The target is a universal stress protein from Burkholderiales.

Target sequence: MYKRILVPTDGSEITQRAVATAVTLAKQFGAEVFTLSVKDPYPYSAMSEMQPTLPQEFLDAQERVAAKNVSAVKDACAAQGVACTGHTVESVSVWEAIVDYAKQHQVDLIVMASHGRRGVQALLLGSETNRVLTHSTVPVLVVR

Starting minibinder sequence: SEEIARAAIRRFVEDVEKIILVEKEDEFTFVFVVKTKSGKTLIYRVIVSENGKHTFFELLSEEN

In silico complex, binder last:
């Protein structure tokens, strides 16, 4: 049990605590880590009125941030001798991308922060974390 | 699945000249060599989710 651990990442400080927890658990169990960083799609309708950025420039910037976030998790894993695979994905639905990724890689544990970068709405669990809990078929460990 | 992956590459990579399938690792996983008009060569592993809704990318190599 717990041989294929997924920790999604958005680069935030609270997500980094989830990453640290996932790496610690992976080391204890002899597990490998999977990480996923989700990119926002280009907001075509919103941008048409305020066109400050071309579609490709937006997509490139999103990929740079997502790839950096994946690299940070890979580096944390490598520092502890933990094997790590990471991917980026463009999606309007962060929780659905996470659940689909977990299924695709036969993940047996998801480690998530209680909220992401938008933690200022932390009256409740983040909406993405709550939806992953609702739709996951595997255990979810929520890190505060 | 392959066609979804190719479409995702064309959306994702600027100025694609050629996309060459190097390996089909399983029903959903493809390794492509992507050549751009600017002369870049990129190697991607691309995974199409079972429901077709998501395409996951891993950059394996980049040469200018």
């Amino acid at each position: 049990m717990y041989k294929r651990i997924l920790v999604p990442t958005d680069g935030s400080e609270i997500t980094q605590r989830a990453v640290a927890t996932a790496v610690t658990l992976a080391k204890q169990f002899g597990a490998e880590v999977f990480t996923l960083s989700v990119k926002d799609p280009y907001p075509y309708s919103a941008m048409s009125e305020m066109q400050p950025t071309l579609p490709q420039e937006f997509l490139d910037a999103q990929e740079r941030v997502a790839a950096k976030n994946v690299s940070a998790v890979k580096d944390a894993c490598a520092a502890q001798g933990v094997a790590c695979t990471g991917h980026t994905v463009e999606s309007v639905s962060v929780w659905e991308a996470i659940v689909d990724y977990a299924k695709q890689h036969q993940v047996d544990l998801i480690v998530m922060a209680s909220h992401g970068r938008r933690g200022v709405q932390a009256l409740l669990l983040g909406s993405e974390t709550n939806r992953v809990l609702t739709h996951s078929t595997v255990p979810v460990l929520v890190v505060r | 699945s392959e066609e979804i992956a190719r479409a995702a590459i064309r959306r994702f990579v600027e100025d694609v000249e050629k996309i060459i399938l190097v390996e089909k690792e399983d029903e959903f996983t493809f390794v492509f060599v992507v050549k751009t008009k600017s002369g870049k060569t990129l190697i991607y592993r691309v995974i199409v989710s079972e429901n077709g809704k998501h395409t996951f990318f891993e950059l394996l190599s980049e040469e200018n």

All structures, and the effect of every change on binding, are computational predictions rather than measurements.

The first mutant carries V48A, in binder strand 3, where the valine only grazes target Q104. The predicted verdict is an impaired binder, so the starting design remains the incumbent. The mutant cannot be placed reliably on the target, a result that so marginal a contact does not explain.

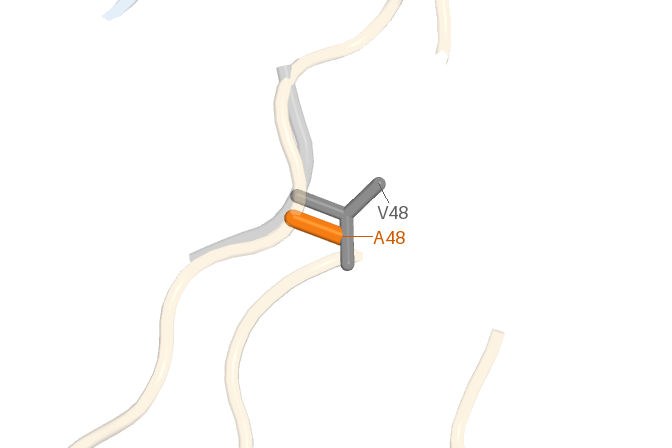
Binder change V48A, with the old side chain gray and the new one orange; target residues, blue in other close-ups, are too distant to appear. Throughout, dashed lines are the polar contacts of just the one model drawn; the discussion ignores those that don't recur across predictions.

H54T and E58Q are tested together. Binder loop residue H54 rests against target V89, E96 and A97 and hydrogen bonds to S91 and D100, while binder E58, in strand 4, forms a salt bridge with target K74. The pair greatly hurts predicted binding. No dependable complex emerges. Threonine is probably too short to reach the histidine's partners, and glutamine lacks glutamate's charge, but either loss could be responsible.

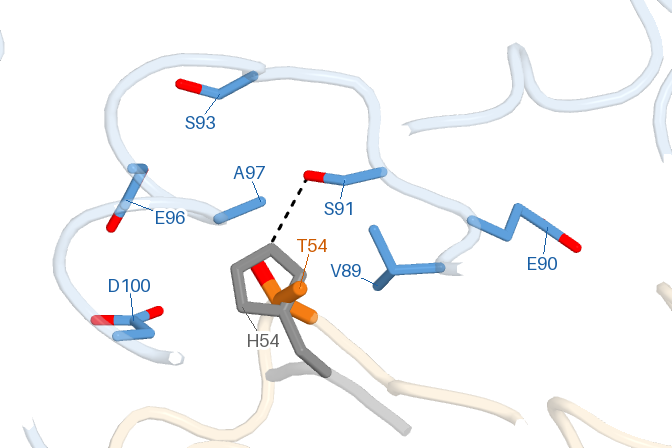
H54T among target V89, S91, E96, A97 and D100.

E14K and F28N alter two binder loops. E14 lies against target Q56, close to the like charge of target D60, and F28 brushes target Q104. Predicted affinity shows a large improvement over the incumbent, and both changes are carried forward. K14 forms a salt bridge with target E57, while N28 makes no lasting contact. In the binder helix, the R10 backbone gains a hydrogen bond to target Q56, and R11 settles against target L59 and E90. Replacing repulsion with attraction beside an acidic patch is a plausible cause, although F28N may contribute.

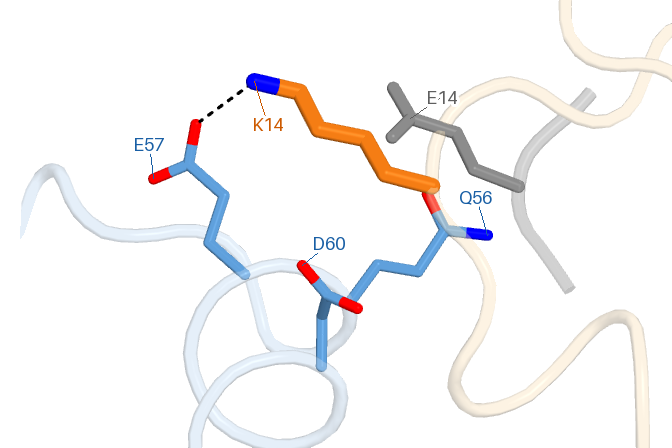
E14K beside target Q56, E57 and D60.

F57A removes a ring from binder strand 4, at a residue that pairs backbone to backbone with target T88. The computed verdict is an improved binder, which becomes the incumbent. A57 keeps the pairing and adds a further backbone hydrogen bond to T88, while binder K14 and Y44 now lean on target D60 and E63, respectively. The smaller side chain may let the strand seat more closely.

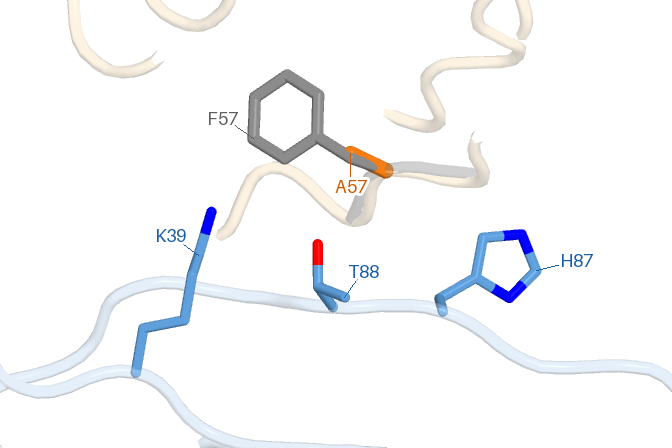
F57A with target K39, H87 and T88.

The next mutant combines R11W and Y44F. Binder R11 lies against target L59 and forms a salt bridge with E90, and binder Y44, in strand 3, touches and hydrogen bonds to target E63. These changes badly hurt modelled binding. The binder's position becomes uncertain, possibly because both acidic partners lose a polar group: tryptophan has no charge and phenylalanine no hydroxyl.

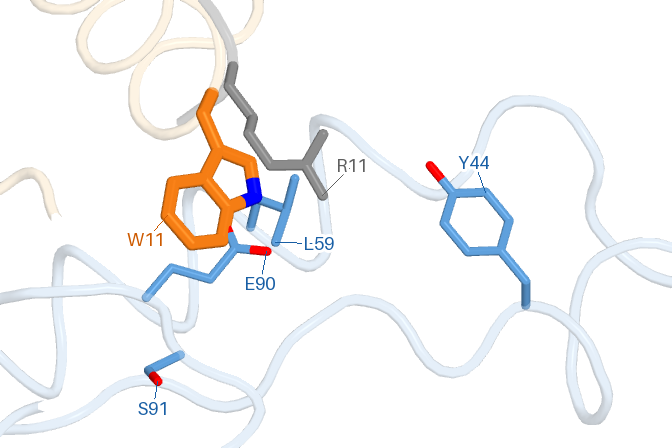
R11W laid onto the incumbent's pose, near target Y44, L59, E90 and S91.

F12N is paired with E50N. F12, in the binder helix, packs against target L59 and E63, and binder loop residue E50 hydrogen bonds through its backbone to target Q104. Expected affinity declines steeply from the incumbent. N12 still touches E63 and hydrogen bonds to target K39, but leaves L59. N50 keeps its backbone bond, and binder K14 gains one to target D60. The new polar contacts seem not to replace the ring's nonpolar packing, though E50N may share the cost.

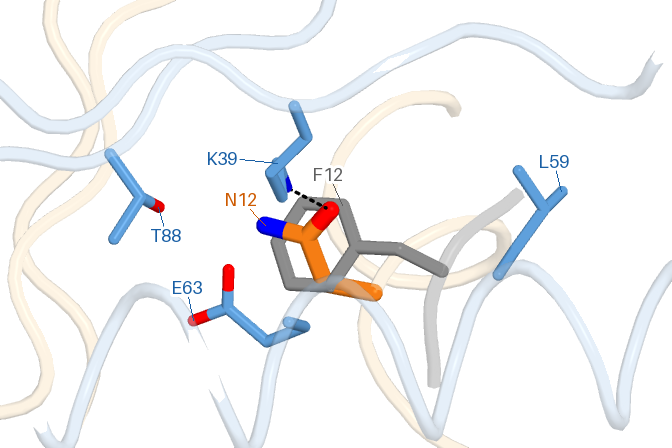
F12N among target K39, L59, E63 and T88.

E50L and K53A fall in one binder loop, where the E50 backbone bonds to target Q104 and K53 forms a salt bridge with target E96. The predicted verdict is a severely impaired binder, with no well-defined bound position. Alanine cannot pair with E96, and leucine may suit this polar loop poorly.

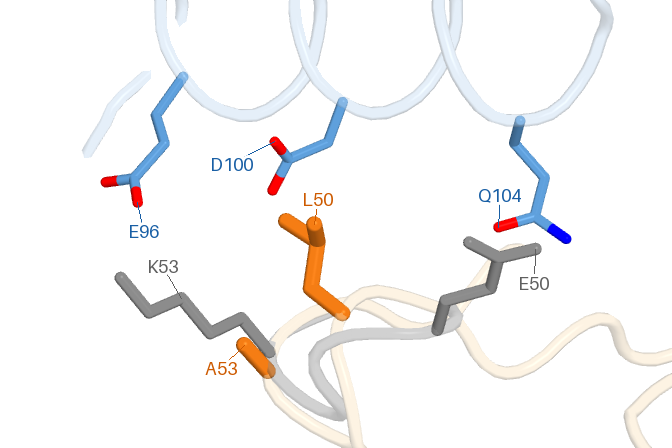
E50L and K53A laid onto the incumbent's pose, with target E96, D100 and Q104.

R11K and F56V come next. Binder R11 engages target L59 and E90, while F56, in strand 4, sits among target L36, H87, V89, D100 and Y101. The combination greatly hurts computed binding and yields no trustworthy complex. Lysine retains the positive charge, but valine probably leaves much of the ring's broad, partly nonpolar site empty.

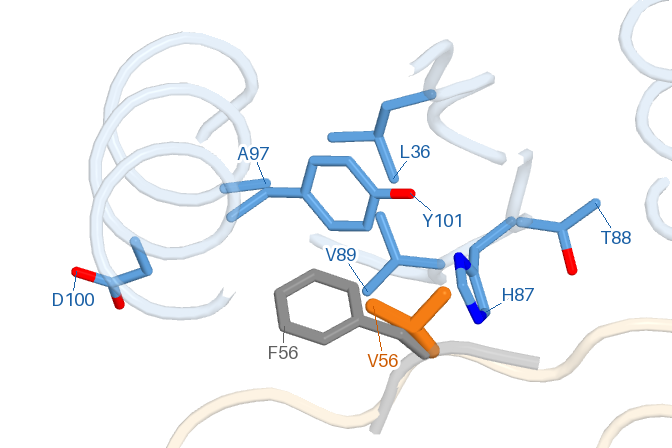
F56V laid onto the incumbent's pose, among target L36, H87, V89, D100 and Y101.

I47T changes a residue of binder strand 3 that touches target H87 and Q104. Predicted affinity shows no real departure from the incumbent, which is retained. T47 keeps Q104 but loses H87, and binder F56 now also reaches Q104. The isoleucine's extra nonpolar surface appears dispensable.

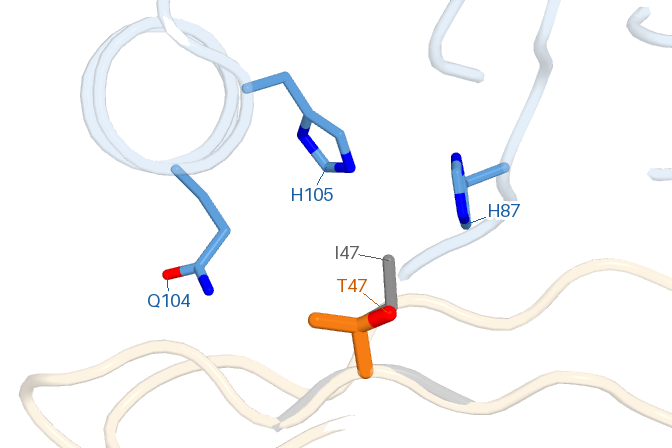
I47T beside target H87, Q104 and H105.

K53N and H54F replace neighbours in the binder loop. K53 pairs with target E96, and H54 lies on target V89, E96, A97 and D100, hydrogen bonding to S91 and D100. The modelled verdict is a heavily impaired binder that cannot be docked with confidence. Phenylalanine preserves a ring but not its hydrogen bonds, and asparagine removes the charge, suggesting that this loop depends on specific polar contacts.

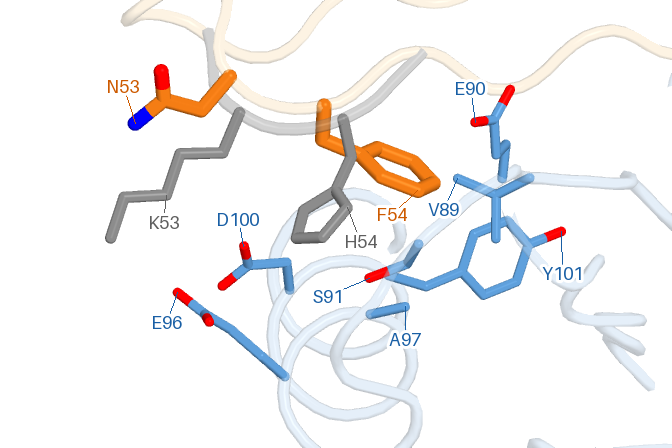
H54F and K53N laid onto the incumbent's pose, near target V89, S91, E96, A97 and D100.

F12L is combined with T55K. Binder F12 covers target L59 and E63, whereas T55, in strand 4, only skims target T88 and V89. The pair sharply hurts predicted binding. L12 touches E63 alone, and K55 remains peripheral. The hydrogen bonds from binder R10 and Y44 to target Q56 and E63 disappear, binder K14 shifts from target D60 to Q56, and the binder R11 backbone bonds to Q56. A smaller side chain at position 12 may let the helix slip.

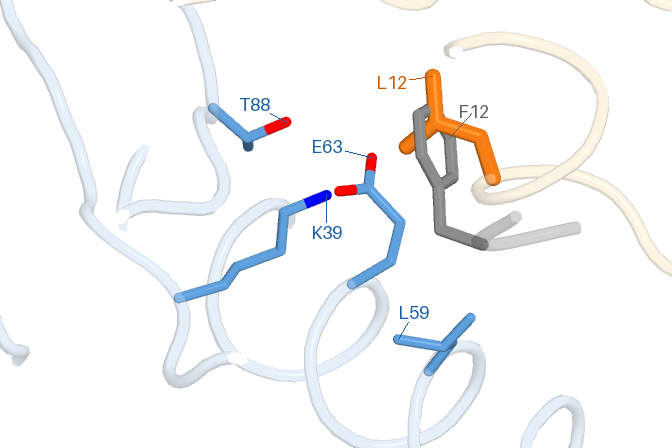
F12L with target K39, L59, E63 and T88.

R10P and S49D affect the binder helix, where the R10 backbone bonds to target Q56, and a loop, where S49 lightly contacts target Q104. Computed affinity falls far below that of the incumbent, and no reliable binding mode is found. Proline may distort the helix, and aspartate may be unwelcome near an acidic surface.

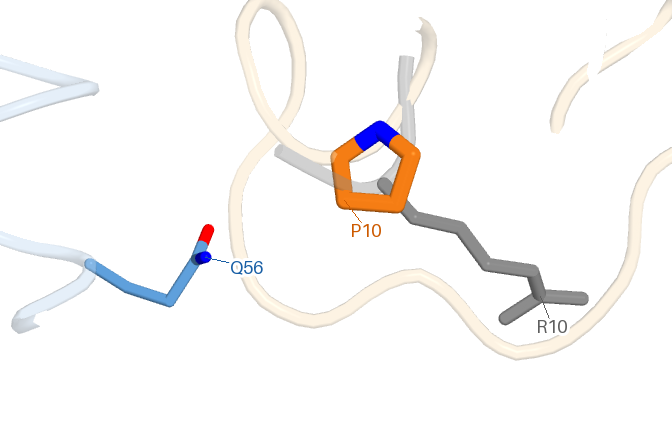
R10P next to target Q56.

F12L is then tested alone, again replacing the binder ring that lies on target L59 and E63. The predicted verdict is an impaired binder. L12 loses L59, the hydrogen bonds from binder R10 and Y44 vanish again, and binder K14 no longer rests on target D60. Hydrophobicity alone seems insufficient here, and the larger drop with T55K suggests that the lysine adds its own penalty.

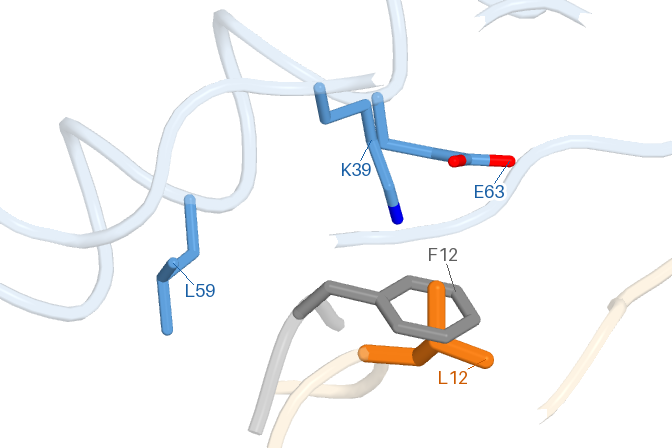
F12L beside target K39, L59 and E63.

E62A, in binder strand 4, replaces a glutamate that forms a salt bridge with target R64. The change hurts modelled binding. A62 has no persistent contact with the target, so the lost charge pair is the likely cause.

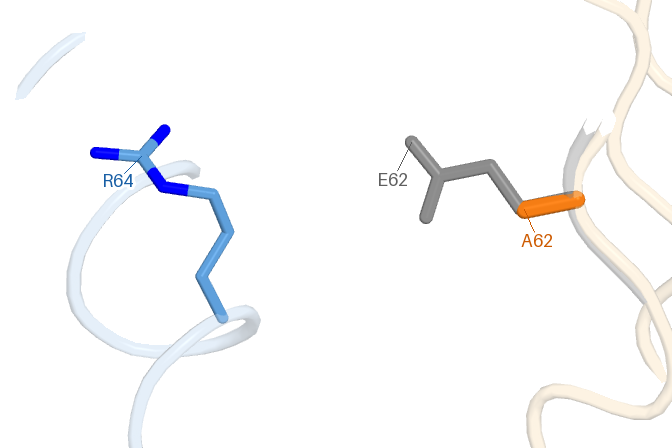
E62A next to target R64.

N51M and K53S return to the binder loop, where N51 hydrogen bonds to target D100 and K53 pairs with target E96. Expected affinity shows a large decline from the incumbent, and the bound arrangement is unresolved. Methionine cannot donate the hydrogen bond and serine has no charge, which probably weakens the loop's hold on this acidic helix.

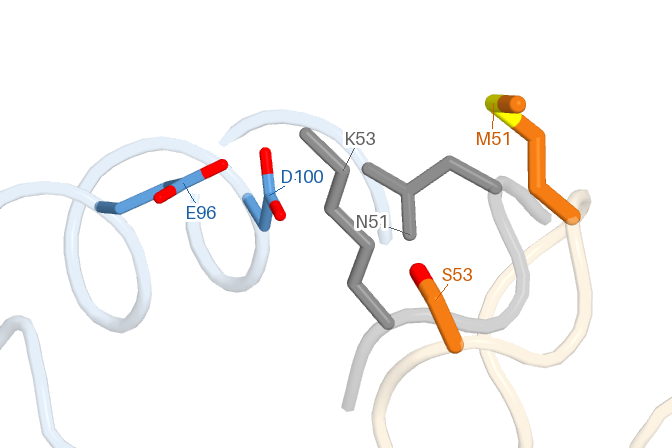
N51M and K53S laid onto the incumbent's pose, with target E96 and D100.

F12L is now joined by F56Y. Binder F12 contacts target L59 and E63, and binder F56 contacts target L36, H87, V89, D100 and Y101. The computed verdict is a greatly impaired binder. The contact losses seen with F12L recur. Y56 keeps most of the ring's packing and hydrogen bonds to the backbone of target A97 and Y101, but leaves D100. Since the drop exceeds that of F12L alone, accommodating the hydroxyl may cost more than its bonds return.

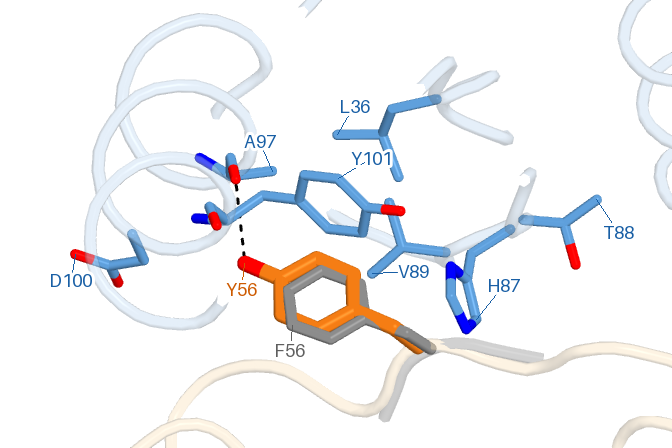
F56Y among target L36, H87, V89, A97, D100 and Y101.

R11K alone replaces the binder arginine that packs against target L59 and E90 and pairs with the latter's charge. The change hurts predicted binding. K11 keeps the salt bridge and L59 but loses the packing against E90, so arginine's broad, flat end probably offers more than charge. The steeper fall in the earlier double mutant implies an additional cost from F56V.

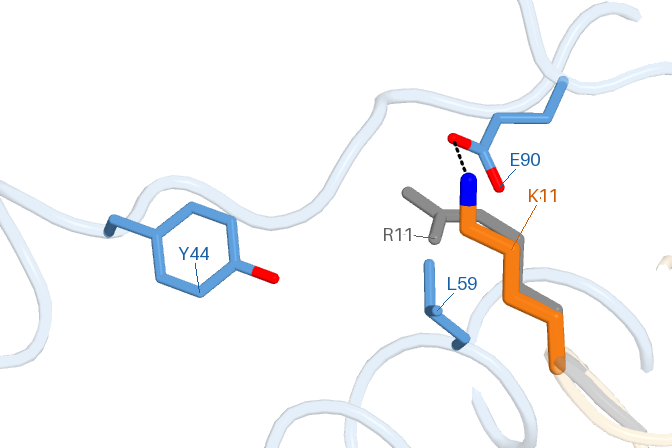
R11K near target Y44, L59 and E90.

I43K and I47T both lie in binder strand 3, where I43 has no stable target contact and I47 touches target H87 and Q104. Predicted affinity improves over the incumbent, and both changes are kept. K43 also stays clear of the target, T47 retains Q104, and binder F56 gains target H105. Binder Y44 loses its packing against target E63, and binder E58 its salt bridge with target K74. Because I47T alone is neutral, the gain appears to require I43K. The contacts do not explain it, though added positive charge may suit the acidic site.

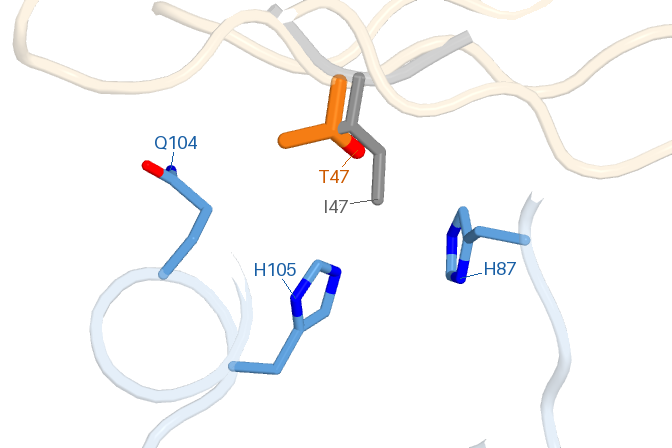
I47T with target H87, Q104 and H105.

F12K and E58H are made on this new incumbent, in which binder F12 lies on target L59 and E63 and binder E58 rests against target H87. The predicted verdict is a severely impaired binder, without a credible placement. Lysine probably cannot reproduce the ring's packing, in line with the other changes at position 12, although the effect of E58H is not separated.

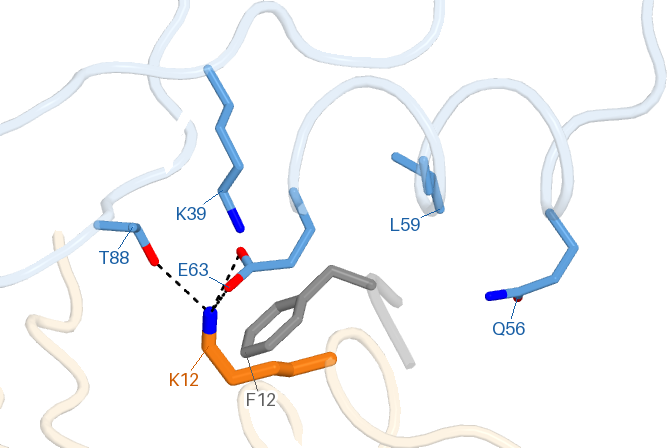
F12K among target K39, Q56, L59, E63 and T88.

The best design overall carries E14K, F28N, I43K, I47T and F57A. Its interface is modelled with confidence, and it is predicted to bind far better than the starting design.

Final sequence: SEEIARAAIRRFVKDVEKIILVEKEDENTFVFVVKTKSGKTLKYRVTVSENGKHTFAELLSEEN

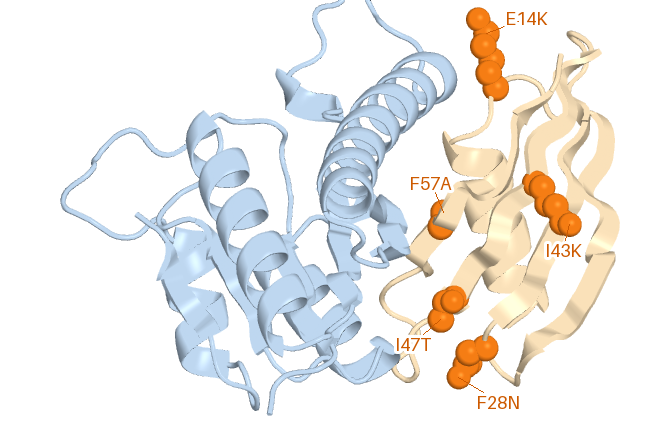
The final complex, with the target pale blue, the binder pale orange and side chains that differ from the start as orange spheres.

The predictions favor a binder that pairs the backbone of strand 4 with target T88, using alanine rather than phenylalanine at position 57, and anchors itself with aromatic rings. Binder F56 occupies the site around target L36, H87, V89 and Y101, and binder F12 covers target L59 and E63. Phenylalanine outperforms every alternative tried at both positions, though most were tested alongside another change.

Around these anchors, the predictions favor positive charges and hydrogen bond donors facing the target's acids: binder R11 at target E90, K14 near target E57 and D60, Y44 at target E63, and the loop residues N51, K53 and H54 at target S91, E96 and D100. Of these, only R11 is tested singly. Glutamate is preferred to alanine at binder position 62, position 47 tolerates threonine, and K43 appears to help alongside it without touching the target. The changes to avoid are those that shrink the anchoring rings or make them polar, strip the loop of its polar partners, or exchange R11 even for lysine. V48A is also disfavored, as probably are T55K and a proline in the helix.